Designing a nanobody against a flowering-plant oxidoreductase

A glutamine on a strand of the target lies among the nanobody's loops, its backbone and side chain both able to form hydrogen bonds. The target is an NADP-dependent oxidoreductase domain-containing protein from Mesangiospermae, and the binder is a 114-residue VHH. All structures and outcomes here are computed, and none comes from an experiment.

Target sequence: ALYQSEEPLGAAIADALRAGAIRSRDELFITSKLWCSDAHPHLVLSALQKTLRNLQLEYLDLYLVHWPVSTRPGKYELPPAKEDLLPIDMSEVWRAMEECHALGLTKSIGVSNLSSKKLETLLSVAKIPPAVNQVEVNPLWQQQKLREFCVAKGIQVCAYSPLGAKGTHWGQNWVMDCGVLKEIAAAKGKTLAQICLRWVYEQGDCVLVKSFNEERMVENLDILDWELSDEDKHKIGQIPQRKGFPGYDFVSDDGPYKSTEELWDGEIK

Starting binder: QVQLVETGGGLVQPGGSLRLSCTASGFHRGSRLMTWYRQAPGKQRELVAVIDIVTGKINYTDSVRGRFTISRDNTKNMVYLQMNSLKPEDTAVYYCNVTLSSSWGQGTQVTVSS

In silico complex, binder last:
């Protein structure tokens, strides 16, 4: 699934460089993620090399461990079959990520979907701390404690689903239906999307929207020359919290996590 | 290309002060955290202080809280670490960093000895 989109993206990048639409590779910030079936120490390097071949790149700017879960090698179905879920050897997977960095195949390495507890465990063995923890952050799932933990440890949070989750089988976008956000948007003469993206930006998080290259999205949406008021932030802070992407696909009675509570170490409410 | 240049280290007696400076340029616009790390001989690099360049939020490791102050001059892309009440255990090479940076500078040596 994620890897299937790599070849078309790689071709588009190569075409843009040949046509002169992009003057050089260093104008781009390219991120990719290690999928669960490749989250085994002996498969990390080859997975990254395959991604680079598919993208027609010599290096990534950021490579992320996608989930703190492994699946049976060679299986790329989405969602993964429940019987294919395996515990991740995060310490050894991270060592392989550090090797990829040392080889110059990726400029930064990070993680995605790690709780504070899992990050603390990773930090205890990491020689290179993760640069990023990419997690769901939006006004309905603000994650103040996780964000504070990450900043205190020098880990940058990158928000996915800043406009609301479209989980594979959950299908709802509670952010876009939020009355408080609609009222703020109307009062400021901004779109609902602009309010959400500005709020995420003001939390100190990098913003990710569909493109996975948030820098240009932020500039194009005109969110940098205005700010939320203290009253706006207070109202947003009082919005009832509901995680839009709890990770049910990675929970199974026979797998490494028996519940979303275990997957998130209690950071689900 | 990211360039990180640390200055301001030196030899100082216990209880003394130093101010470290870091020039950081060429970093990705999505980088939000500027940090100071330190590394004593034979030890791993450890976080000392962090500042979020957008919100101004700051954090310190417990061993330096109250003694060190991180600050930033946004107009000059400069990050500072004011180090007061220095102790022998603060002896280390000090490095600045910016998140999403692929490399480290050479650092600046701080030596605290009587």
């Amino acid at each position: 699934a994620l890897y299937q989109s790599e070849e078309p993206l790689g071709a588009a990048i190569a075409d843009a460089l040949r046509a002169g639409a992009i003057r050089s590779r260093d104008e781009l910030f390219i991120t990719s993620k290690l999928w669960c079936s490749d989250a085994h120490p002996h498969l990390v390097l080859s997975a990254l090399q395959k991604t680079l071949r598919n993208l027609q790149l010599e290096y990534l700017d950021l490579y992320l461990v996608h989930w703190p879960v492994s699946t049976r090698p060679g299986k790329y179905e989405l969602p993964p079959a429940k019987e294919d879920l395996l515990p991740i050897d995060m310490s050894e997977v991270w060592r392989a990520m550090e090797e990829c960095h040392a080889l110059g195949l990726t400029k930064s390495i990070g993680v995605s979907n790690l709780s504070s507890k899992k990050l603390e465990t990773l930090l205890s063995v990491a020689k290179i701390p993760p640069a990023v923890n990419q997690v769901e952050v939006n006004p309905l799932w603000q994650q103040q404690k996780l964000r504070e933990f990450c900043v205190a440890k020098g880990i940058q949070v990158c928000a996915y689903s800043p406009l609301g989750a479209k989980g594979t089988h959950w299908g709802q976008n509670w952010v876009m239906d939020c009355g408080v956000l609609k009222e703020i948007a109307a009062a400021k003469g901004k779109t609902l999307a602009q309010i959400c993206l500005r709020w995420v930006y003001e939390q100190g998080d990098c913003v990710l929207v569909k493109s996975f290259n948030e820098e240009r999205m932020v500039e194009n949406l005109d969110i940098l020359d205005w700010e939320l008021s203290d009253e706006d932030k207070h109202k947003i802070g009082q919005i009832p919290q509901r995680k839009g992407f709890p990770g049910y696909d990675f929970v199974s009675d026979d797998g490494p996590y028996k519940s979303t509570e275990e997957l998130w170490d209690g950071e689900i409410k | 290309q990211v360039q990180l240049v640390e200055t301001g280290g030196g030899l100082v007696q216990p209880g003394g002060s130093l101010r470290l400076s870091c020039t950081a340029s060429g970093f990705h616009r999505g980088s939000r955290l500027m940090t100071w790390y330190r590394q004593a001989p034979g030890k791993q690099r450890e976080l000392v202080a962090v500042i979020d360049i957008v919100t101004g939020k700051i954090n310190y490791t417990d061993s330096v809280r109250g003694r060190f102050t991180i600050s930033r001059d946004n107009t000059k892309n400069m990050v500072y670490l004011q180090m007061n009440s220095l102790k022998p255990e603060d002896t280390a090479v000090y490095y600045c960093n910016v998140t999403l940076s692929s490399s480290w500078g050479q650092g600046t040596q701080v030596t605290v000895s009587s």

Numbering runs sequentially along each chain, following no antibody scheme. The glutamine is target Q156, initially met by binder G30, R32 and L33 in CDR1 and T99 in CDR3. CDR2 faces target helices around V151 and Y201. Every replacement is in the binder, and each mutant is made from and compared with the incumbent, the best design so far.

1. Suppose H28Q, R32S and L100E were present. Binder H28 and L100 both touch target F29, and L100 also meets target L62 and S108. Binder R32 hydrogen-bonds to target Q156, Y201 and D205. Would this become a poorer binder? Prediction: Yes, a far poorer one. The pose changes, Q28 and S32 find no steady partners, and E100 lands by target L43 and S46. Losing the arginine's bonds and putting charge on a nonpolar patch may both contribute.

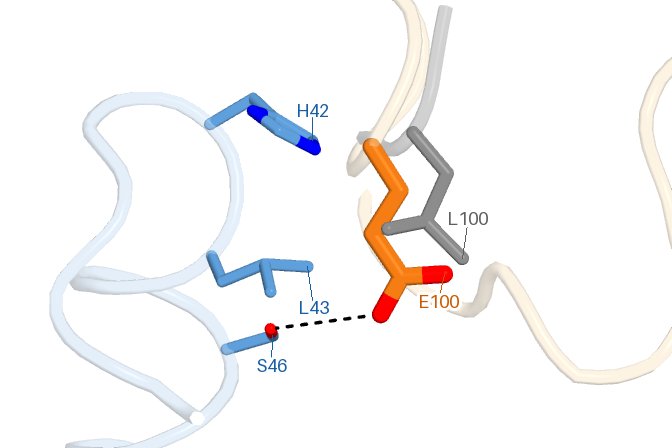
L100E near target H42, L43 and S46, with the old binder laid onto the new pose, the old side chain gray, the new one orange and target residues blue. The close-ups each come from a single predicted structure, whose polar contacts are dashed; some don't hold up in repeat predictions, and the text doesn't count them.

2. V54I and K57R alter CDR2, where V54 rests on target Y201 and K57 sits near the like charge of target R147. True or false: the pair would cost some binding? Prediction: False; it gains binding, and this mutant becomes the incumbent. I54 spans target Y201, E202 and G204, while R57 grazes target Q144. Broader packing, less charge repulsion or both could account for the gain.

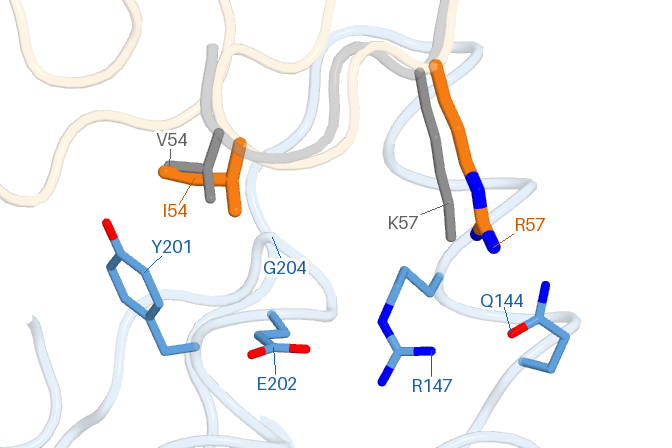
V54I and K57R with target Q144, R147, Y201, E202 and G204.

3. Good or bad for binding: G30E, T55V and N59L? The backbone of binder G30 bonds to target Q156, while T55 and N59 in CDR2 touch target Q203 and A152, respectively. Prediction: Neither good nor bad, so the incumbent stays. E30 keeps the backbone bond and reaches target C206, V55 lies along target E202 through G204, and L59 covers target V151 and A152. Packing lost by binder R32 and I54 may offset these additions.

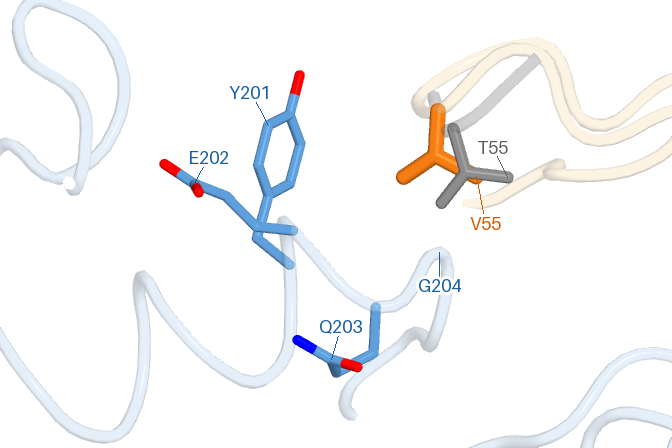
T55V with target Y201, E202, Q203 and G204.

4. If R32M and D52Y were made, would binding suffer? Binder R32 lies against target Q156, Y201 and G204 and bonds to the backbone of target D205. In CDR2, D52 only skims target V151, Q203 and G204. Prediction: Yes, it would suffer greatly. M32 still packs locally but lacks the bond to target D205. Y52 presses on target V151 and G204, while binder L33, I54 and T55 lose contacts. The missing bond or crowding by the ring could be responsible.

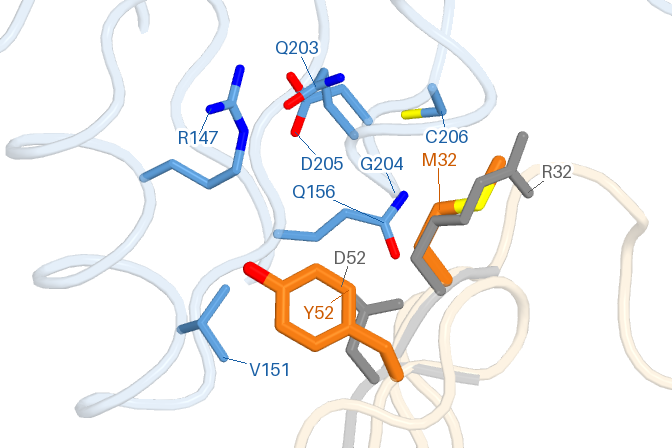
R32M and D52Y with target V151, Q156, G204, D205 and C206.

5. Would a mutant with I54V, R57S and S102H bind less well than the incumbent? Binder I54 covers target Y201, E202 and G204, R57 brushes target Q144, and S102 in CDR3 touches target K107. Prediction: Yes, less well. V54 and S57 hardly reach the target. H102 adds packing on target F29 and a hydrogen bond to target S108, apparently too little to make up for the shorter CDR2 side chains.

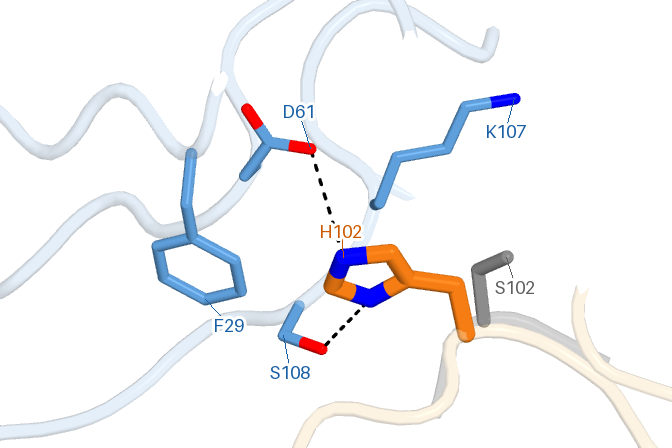
S102H with target F29, D61, K107 and S108.

6. Would I54Y with N59T tighten or loosen the grip? Binder I54 sits against target Y201, E202 and G204, and binder N59 against target A152. Prediction: Loosen it. T59 keeps the same partner, but Y54 retains only target Y201. A large flat ring may fit this spot less closely than isoleucine, although the two replacements are not tested separately.

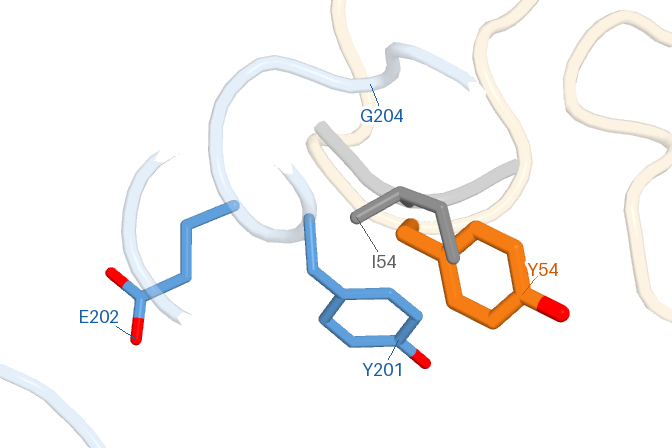
I54Y with target Y201, E202 and G204.

7. Suppose R29H, L33I and T55Y were present. In CDR1, R29 grazes target E219, and L33 nestles among target V151, G154, I155 and Q156. Binder T55 meets target Q203. Would this become a poorer binder? Prediction: Yes, a much poorer one. H29 bonds to the backbone of target E215, Y55 shifts to target E202, and I33 misses target I155. Isoleucine branches nearer the backbone than leucine and may fit poorly here, though the other replacements could also matter.

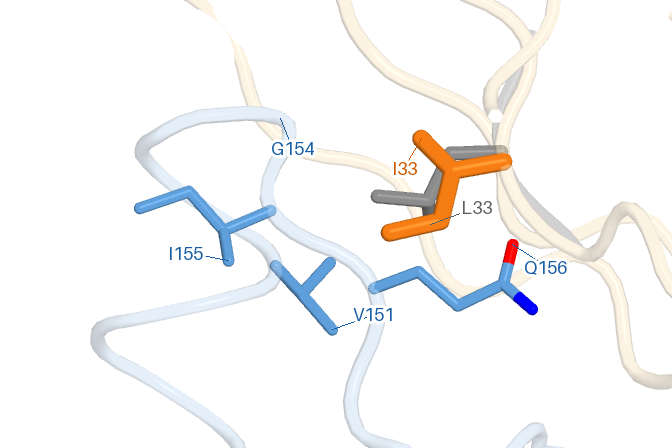
L33I with target V151, G154, I155 and Q156.

8. True or false: V50H, D52S and S102R would cost some binding? In CDR2, V50 and D52 make only glancing contacts around target V151, while binder S102 rests on target K107. Prediction: True, binding weakens. H50 bonds to the backbone of target V151, and S52 skims target G204. Binder L33 loses target I155 and Q156, and framework L47 loses target K153. The histidine may displace neighboring contacts, and R102, still against target K107, may add repulsion.

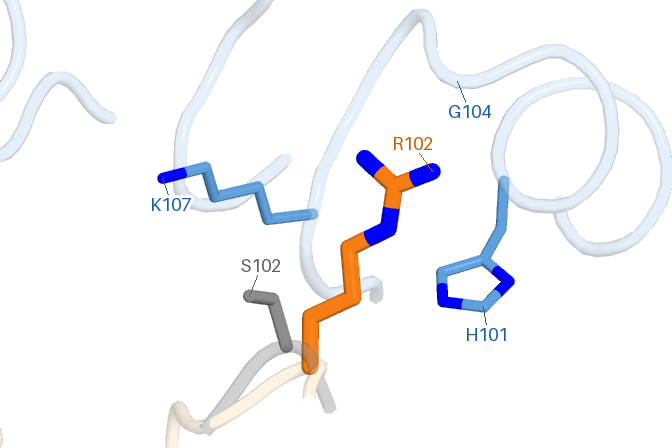
S102R with target H101, G104 and K107.

9. Good or bad for binding: D52N, L100I and S101P? Binder D52 lightly touches target V151, Q203 and G204. In CDR3, L100 leans on target F29 and S101 grazes target S108. Prediction: Good, and this mutant becomes the incumbent. N52 bonds to the backbone of target G204, plausibly because an amide can donate a hydrogen bond where aspartate cannot. I100 contacts target F29, V132, Q156 and L208, and P101 joins it on target F29. Proline may also stiffen the loop, but no replacement can be credited alone.

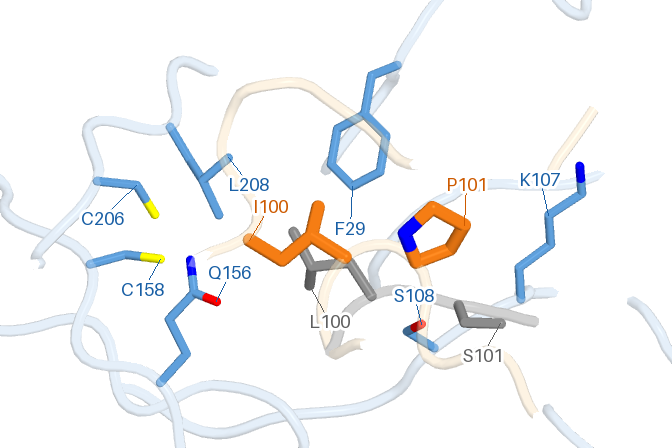
L100I and S101P with target F29, S108, Q156 and L208.

10. If S31Y, L33S and I100Y were made, would binding suffer? In CDR1, S31 brushes target Q156, and L33 sits among target V151, G154, I155 and Q156. Binder I100 occupies the patch around target F29 and V132. Prediction: Yes, severely. The mutant cannot be placed reliably on the target, so its contacts offer no explanation. Removing a buried leucine while adding bulky rings may spoil the fit.

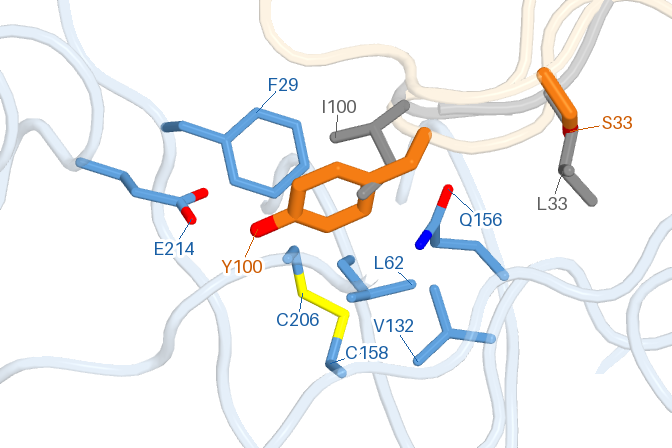
I100Y and L33S with target F29, L62, V132 and Q156.

11. Would a mutant with S31R, I54V and P101M bind less well than the incumbent? Binder S31 just reaches target Q156, I54 touches target Y201, and P101 touches target F29. Prediction: Yes, far less well. R31 finds no stable partner, while V54 and M101 keep the old ones. Some contacts form elsewhere, but binder H28 loses target F29 and E215, and binder G30 loses its bond to target Q156. This suggests a disturbed CDR1, perhaps compounded by a more flexible CDR3.

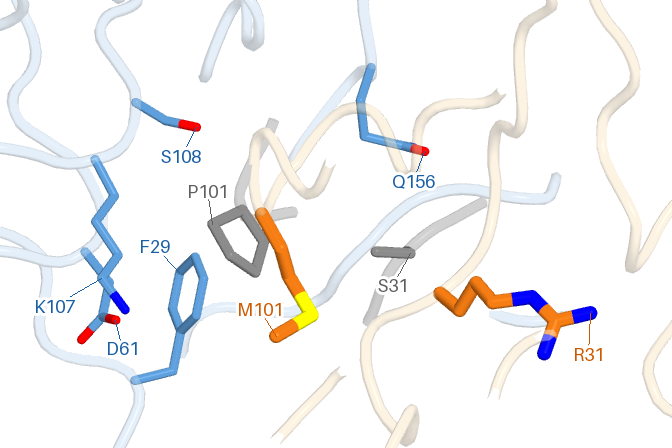
P101M and S31R with target F29, K107, S108 and Q156.

12. Would R32H, L33I and I100S tighten or loosen the grip? All three binder positions touch target Q156. R32 also reaches target Y201 and G204 through C206; L33 reaches target V151, G154 and I155; and I100 reaches target F29, V132 and L208. Prediction: Loosen it greatly. H32 keeps the hydrogen bonds but loses target Y201 and C206, I33 again misses target I155, and S100 makes only faint contact. Keeping the bonds at position 32 seems insufficient when so much packing disappears.

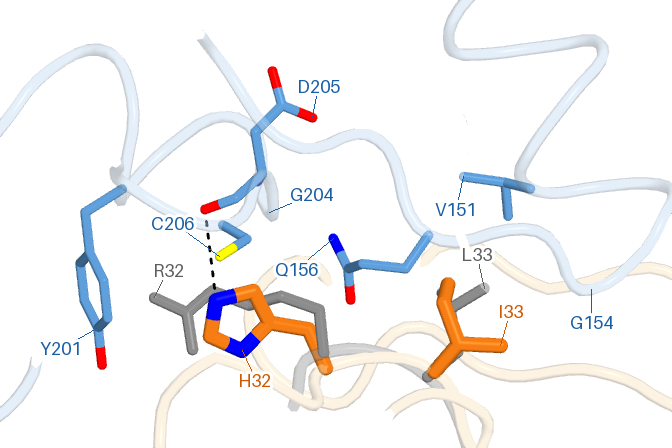
R32H and L33I with target I155, Q156, Y201, D205 and C206.

13. Suppose G30L, S31A and T55S were present. Binder G30 bonds through its backbone to target Q156, which S31 grazes, and T55 rests on target Q203. Would this become a poorer binder? Prediction: No, a better one, and it becomes the incumbent. L30 keeps the bond and adds packing on target F29, while A31 and S55 touch the target only lightly. Leucine against the aromatic ring is a plausible contributor, as is new packing of binder N52 on target G204 and binder T99 on target A131.

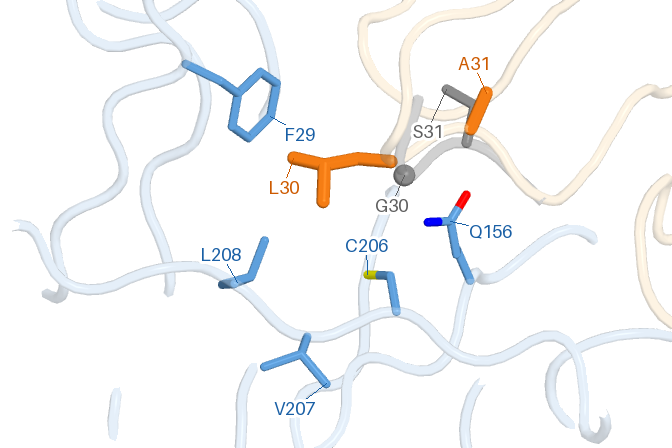
G30L and S31A with target F29, Q156, C206 and L208.

14. True or false: R29K with L30Y would cost some binding? Binder R29 now skims target V209, while L30 touches target F29 and bonds to target Q156. Prediction: False; binding is about the same, and the incumbent stays. K29 forms a salt bridge with target E215. Y30 keeps leucine's contacts, adds target C206 and L208, and bonds to the backbone of target V209. These contacts do not explain the lack of gain.

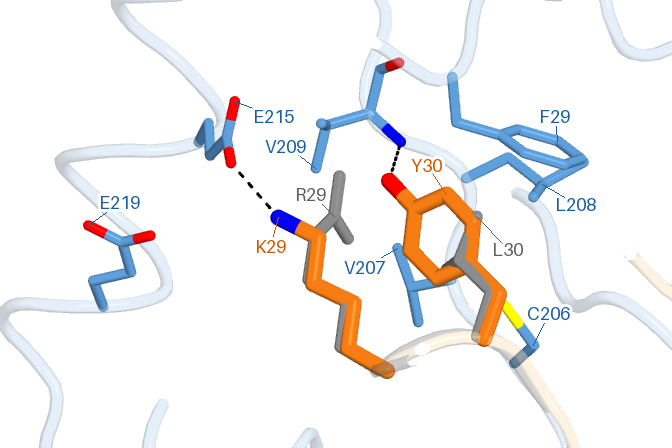
L30Y and R29K with target F29, C206, L208, V209 and E215.

15. Good or bad for binding: L30G, L33F and T99A? Binder L30 engages target F29 and Q156, L33 lies among target V151, G154, I155 and Q156, and T99 meets target A131. Prediction: Very bad. G30 keeps the backbone bond but gives up target F29, while F33 and A99 retain the old partners. Earlier incumbents also have glycine at position 30, so an oversized ring at 33 or the smaller side chain at 99 may add to the loss.

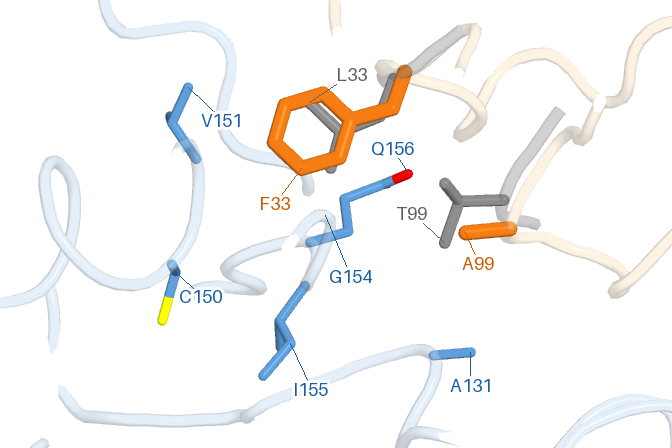
L33F and T99A with target A131, V151, G154, I155 and Q156.

The best design overall is mutant 13, which carries V54I and K57R, then D52N, L100I and S101P, and finally G30L, S31A and T55S. It is predicted to bind far better than the starting nanobody, and its interface is modelled with confidence.

Final binder: QVQLVETGGGLVQPGGSLRLSCTASGFHRLARLMTWYRQAPGKQRELVAVINIISGRINYTDSVRGRFTISRDNTKNMVYLQMNSLKPEDTAVYYCNVTIPSSWGQGTQVTVSS

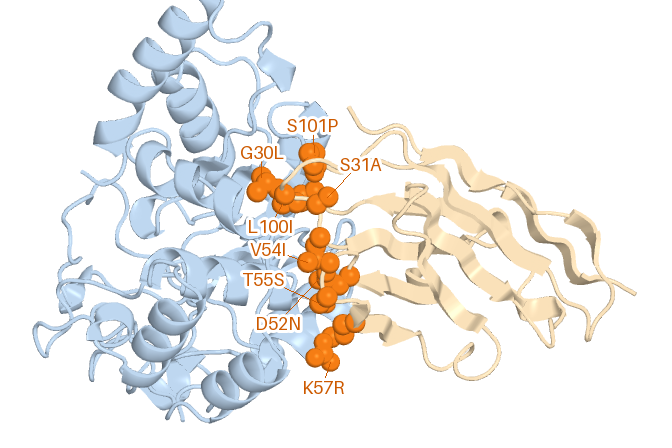
The whole final complex, with the target pale blue, the binder pale orange and side chains that differ from the start as orange spheres.

The predictions favor a binder that surrounds target Q156 and covers target F29 with nonpolar side chains. In CDR1, that means backbone bonds from positions 30 and 32 to target Q156, a long arginine at 32 reaching target Y201 and D205, and leucine at 33 beside target I155. Binder H28, L30, I100 and P101 gather around target F29, and tyrosine also appears tolerated at 30. In CDR2, the favored set is asparagine at 52 for the backbone of target G204, isoleucine at 54 against target Y201, and arginine at 57 against target V151.

The predictions disfavor every mutant that replaces binder R32 or L33, puts a charged, small polar or aromatic residue at 100, or exchanges I54 for valine or tyrosine. Those replacements all come with others, so their individual costs are inferred. Extra polar contacts at the rim, from binder positions 29 and 102, do not reliably improve predicted binding, and the central packing appears to matter more.